The surface this binder covered on its target, a thioredoxin family protein from Pseudomonadota, was a patch of loops and helix segments rich in arginine and tryptophan.

Target: MTSNYTPDPIDRARIDGADGPLLLDFGTDWCGWCRRARRLVDEFAAAHPSLLHVRIEDGPGRRLGRRFRVKHWPTLVLLADGGELARVVRPGAAADLEPLRAGLDRARSHSDS

Starting 67-residue binder: QYTAEDERMYDALDELWDLAVASGNKDEFLAFLYDAGYPGSPLLDEAFLRRLRRFMRAVLRRNRRRQ

Every structure and binding effect here came from computation, not experiment. Each mutant was built on the best design so far, the incumbent, and compared with it. The starting binder could not be placed reliably on the target.

## Mutant 1

Predicted affinity fell after D14->L and W17->I in helix 1 plus G40->W in the loop following helix 2. Neither binder had a dependable placement, so contacts could not explain the drop.

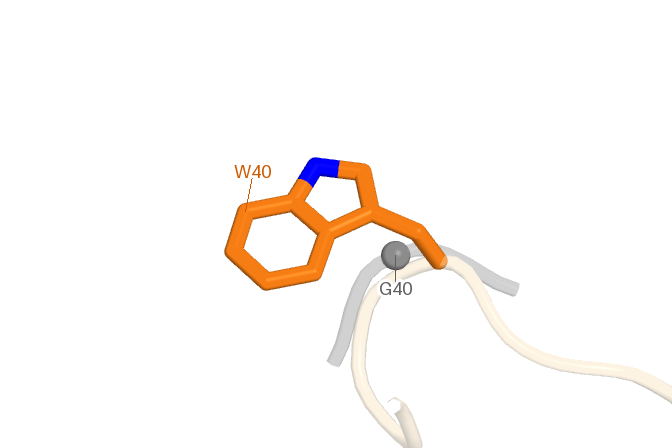
G40->W with no target residue nearby, the old binder overlaid on the new pose; close-ups show old side chains gray, new ones orange and target residues blue. Only one of the repeated predictions is pictured each time, with dashes for its possible hydrogen bonds; the text follows the consensus of the predictions, so the two can differ.

## Mutant 2

Our calculations indicated that S41->G, in the same loop, was about neutral toward complex formation. Removing the serine side chain left the placement uncertain, and the starting design remained the incumbent.

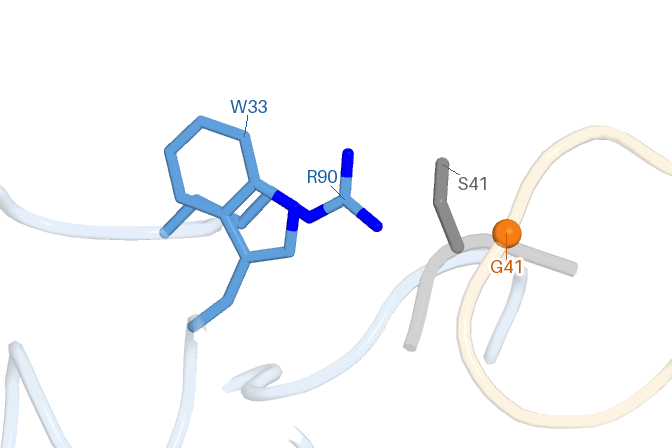
S41->G with target W33 and R90.

## Mutant 3

Taken together, D6->Y and D11->E in helix 1 appeared to disfavor binding in the model. One removed a negative charge and the other lengthened an acidic side chain, but there were no trustworthy contacts to interpret.

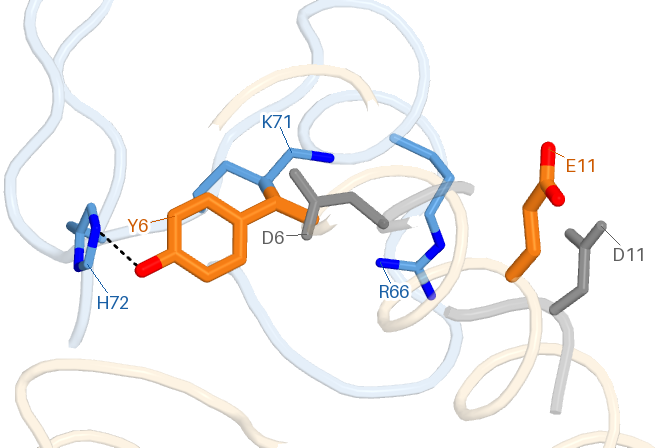
D6->Y and D11->E with target R66, K71 and H72.

## Mutant 4

What Y10->F in helix 1 and S41->D in the loop did to predicted binding was improve it, and both were kept. The binder now had a credible pose: F10 lay against target R66 and K71, and D41 formed a salt bridge with target R90. A phenyl ring suits the long hydrocarbon stems of arginine and lysine, while aspartate complements their charge. Either change could have driven the gain.

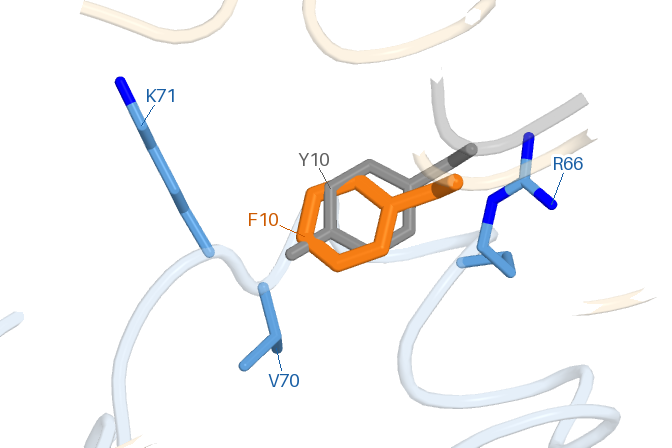
Y10->F with target R66, V70 and K71.

## Mutant 5

Computed affinity rose after the loop change G40->E, which joined the incumbent. Glycine had offered a backbone hydrogen bond to target R90. Glutamate formed a salt bridge with target R36 and hydrogen bonds with target G32 and W33, involving the backbone. These residues lie at the start of a helix, typically a welcoming place for negative charge, which may explain the gain. Binder F10 also gained a backbone hydrogen bond to target R66, and binder W17 reached target G61.

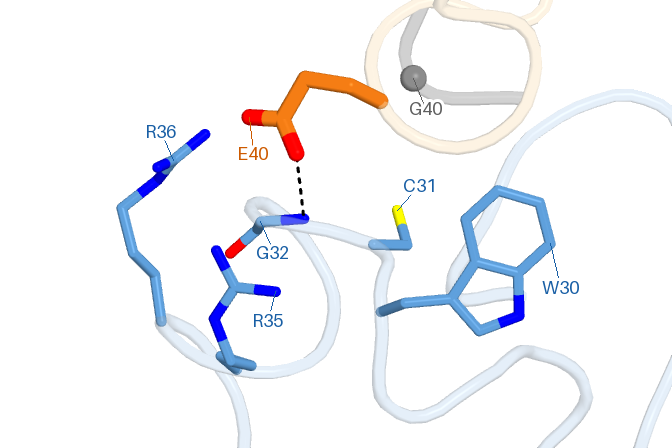
G40->E with target W30, C31, G32, R35 and R36, the old binder overlaid on the new pose.

## Mutant 6

Our calculations indicated that Y2->H, in the N-terminal tail, strongly disfavored complex formation. Tyrosine had rested against target R69, and with histidine the whole pose became unreliable. The smaller, more polar ring was probably a poorer partner for arginine.

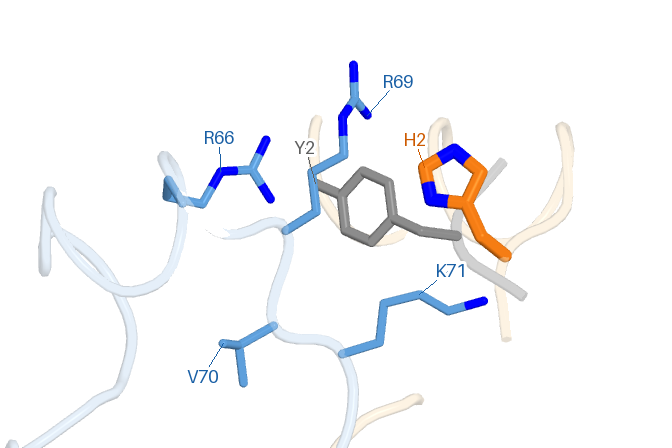
Y2->H with target R66, R69, V70 and K71.

## Mutant 7

As a pair, D11->E and D14->W in helix 1 appeared to disfavor binding heavily in the model. Both aspartates had formed salt bridges with target R66, and D14 had hydrogen-bonded to the backbone of target G61. The mutant had no dependable placement. Tryptophan cannot replace that charge, although the longer glutamate may have contributed too.

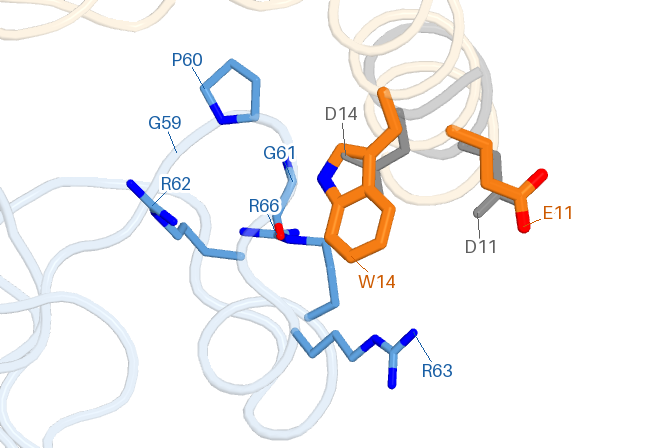
D11->E and D14->W with target P60, G61, R62, R63 and R66.

## Mutant 8

The variant with Y2->L in the tail and P39->A in the loop reduced predicted binding sharply. Y2 had leaned on target R69, and P39 on target W30 and W73. Afterward the pose was uncertain. Both changes removed rings from the interface, and this mutant alone could not separate their effects.

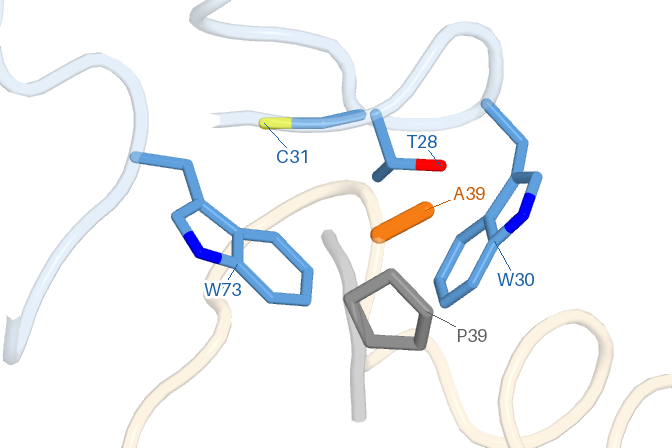
P39->A with target T28, W30, C31 and W73.

## Mutant 9

Predicted affinity improved after Y2->W, A12->E and P39->A, and all three were carried forward. In the tail, W2 covered target K71 as well as R69. Position 12 in helix 1 had no lasting contact either way, and A39 only grazed the target tryptophans that proline had rested on. Nearby, binder Y38 reached target P60 and binder D41 hydrogen-bonded to target H72.

Since P39->A was tolerated here, leucine at position 2 became the likelier culprit in mutant 8. A large aromatic ring seemed to suit the basic side chains there, though W2 was never tested alone.

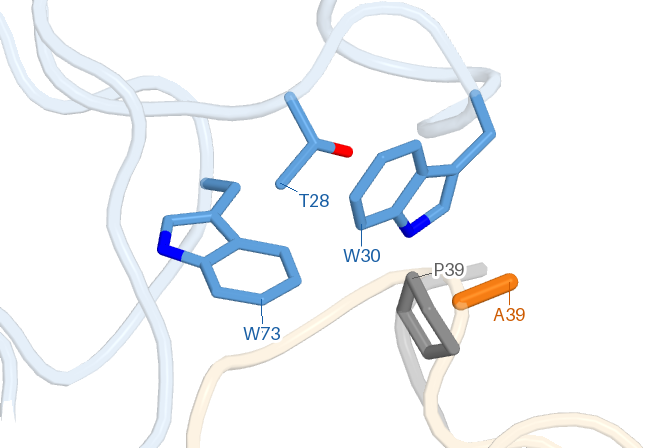
P39->A with target T28, W30 and W73.

## Mutant 10

Our calculations indicated that Y34->R in helix 2 with D41->G in the loop favored complex formation, so this became the incumbent. R34 lay against target W30 as tyrosine had, possibly adding a cation-pi attraction. G41 gave up aspartate's contacts with target H72 and W73 and its salt bridge to target R90, holding R90 through a backbone hydrogen bond instead.

Binder A39 settled against target W30 and C31, while binder L30 gained contact with target P60 and binder Y38 lost it. Glycine may have let the loop seat better, but the credit belonged to the pair.

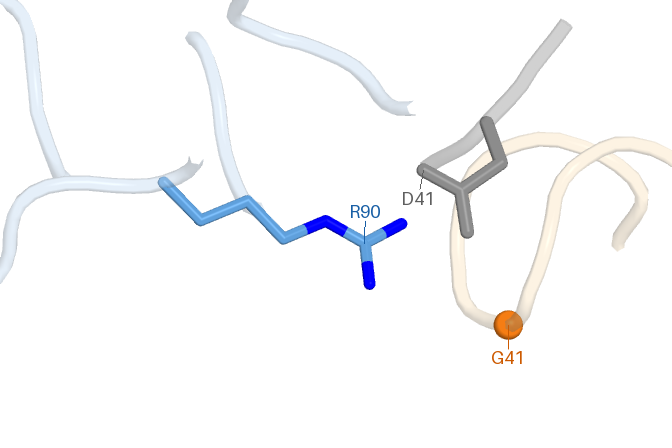
D41->G with target R90, the old binder overlaid on the new pose.

## Mutant 11

Together, M9->L and F10->Y in helix 1 and G41->D in the loop appeared to disfavor binding in the model and were dropped. Position 9 made no lasting contact. Y10 still lay against target R66 and K71 but lacked the backbone hydrogen bond, and D41 only brushed target R90. Binder L43 lost target K71 and H72, and binder L30 lost target P60. Restoring the acid thus did not restore its salt bridge.

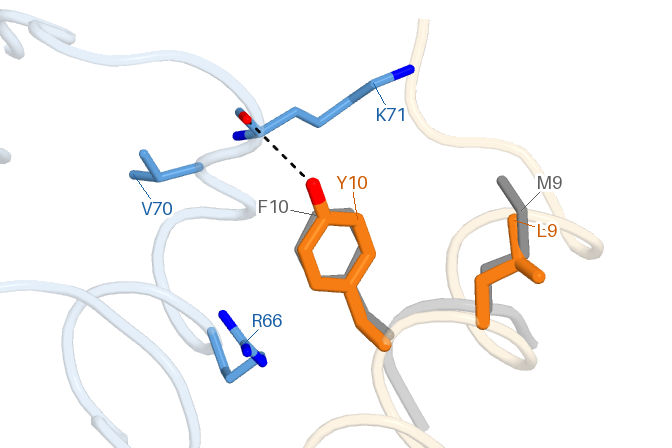
F10->Y and M9->L with target R66, V70 and K71.

## Mutant 12

What L33->Y in helix 2 did to predicted binding was reduce it. Both side chains touched target P60, but with tyrosine, binder L13 lost P60, binder Y38 lost target W73 and binder A39 lost target C31. New loop contacts with target H72 and R90 did not compensate. The larger ring probably crowded its neighbors.

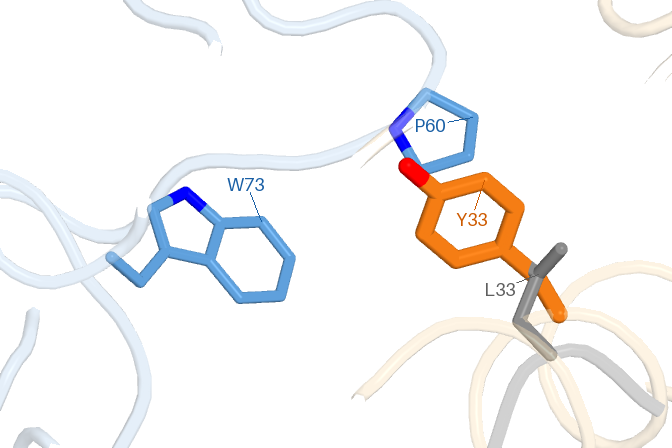
L33->Y with target P60 and W73.

## Mutant 13

Computed affinity dropped steeply after F10->P in helix 1 and L33->A in helix 2. F10 had covered target R66 and K71, and L33 had touched target P60; the mutant could not be placed reliably. Proline tends to break helices and alanine leaves a gap where leucine sat, so either could have been responsible.

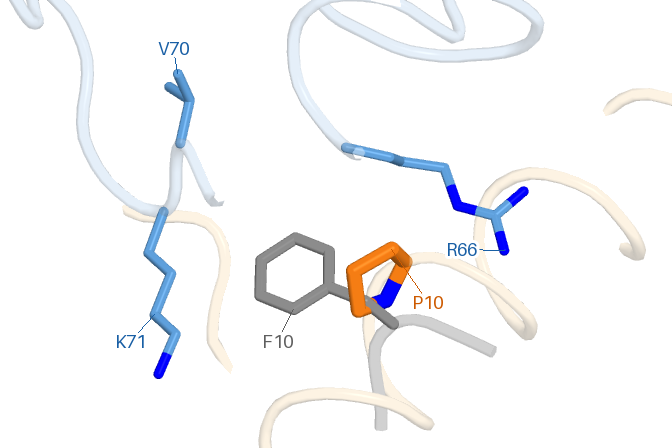
F10->P with target R66, V70 and K71.

## Mutant 14

Our calculations indicated that L60->I, in binder helix 3, was roughly neutral toward complex formation, so the incumbent stayed. Neither side chain made lasting contact with the target. Binder E40 picked up a backbone hydrogen bond to target R90 without evident benefit.

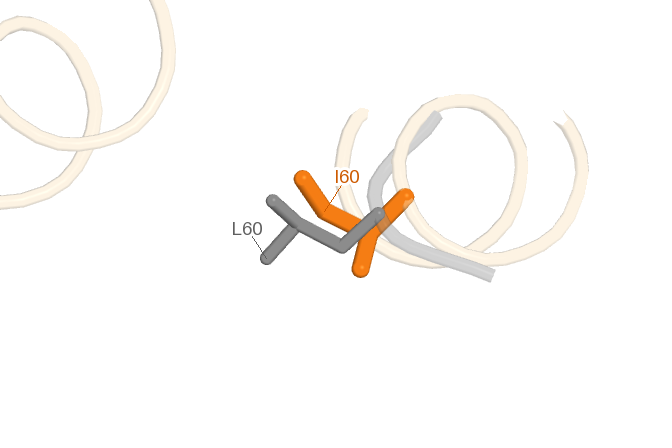
L60->I with no target residue close enough to draw.

## Mutant 15

Taken on its own, D6->E in helix 1 appeared to disfavor binding in the model. Both acids lay against target K71 and formed a salt bridge with it. Binder W2 and E7 gained polar contacts with target R69, but binder Q1 lost its backbone hydrogen bond to K71 and binder L30 lost target P60. The extra methylene may have nudged the binder out of position.

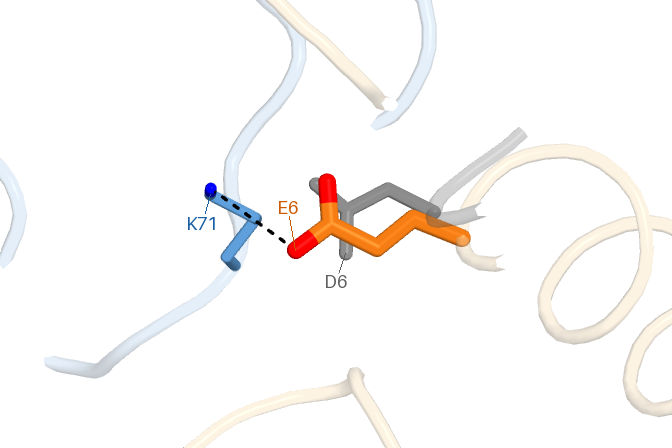
D6->E with target K71.

## Mutant 16

The helix 1 variant L13->V reduced predicted binding and was not kept. Valine still touched target P60, but binder L30 no longer did. A shorter, beta-branched residue, less suited to a helix, plausibly loosened the cluster around that proline.

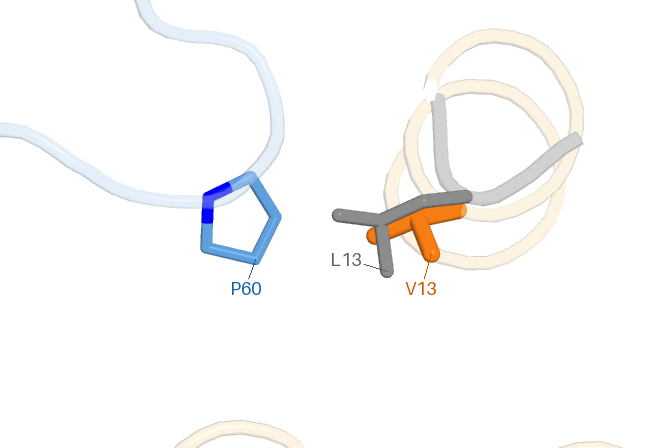
L13->V with target P60.

## The overall best and what the target wants

Mutant 10 was the best design, with a confidently modelled interface and far better predicted binding than the start. It carried Y2->W, Y10->F, A12->E, Y34->R, P39->A, G40->E and S41->G.

Final binder: QWTAEDERMFDELDELWDLAVASGNKDEFLAFLRDAGYAEGPLLDEAFLRRLRRFMRAVLRRNRRRQ

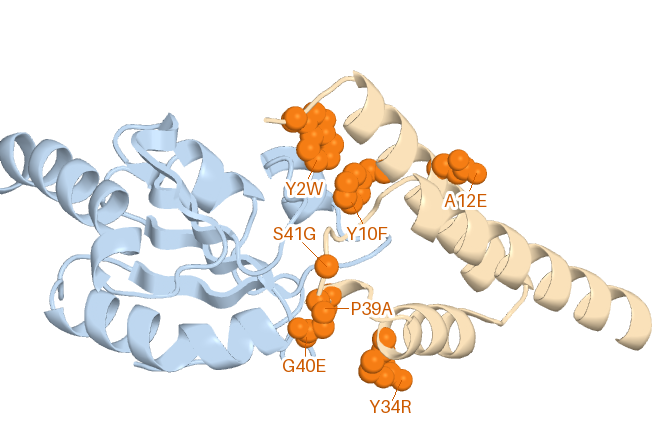
The final complex, with the target pale blue, the binder pale orange and side chains differing from the start as orange spheres.

The predictions favored aromatics and acids against the target's basic stretch: binder W2 on target R69 and K71, and binder F10 on target R66 and K71. Binder D6 paired with K71, and binder E7, D11 and D14 with R66. Around target P60 they favored a hydrophobic cluster of binder L13, W17, F29, L30 and L33.

In the binder's loop, the clearest single gain was E40, facing target G32, W33 and R36. Small A39 and G41 accompanied it in the best design, with backbone bonds to target R90, while binder R34, Y38 and L43 covered target W30, W73 and H72.

The predictions argued against histidine and probably leucine at binder position 2, a longer acid at 6, valine at 13 and tyrosine at 33. Proline at 10 and removal of the acid at 14 also looked risky, though they were tested only alongside other changes.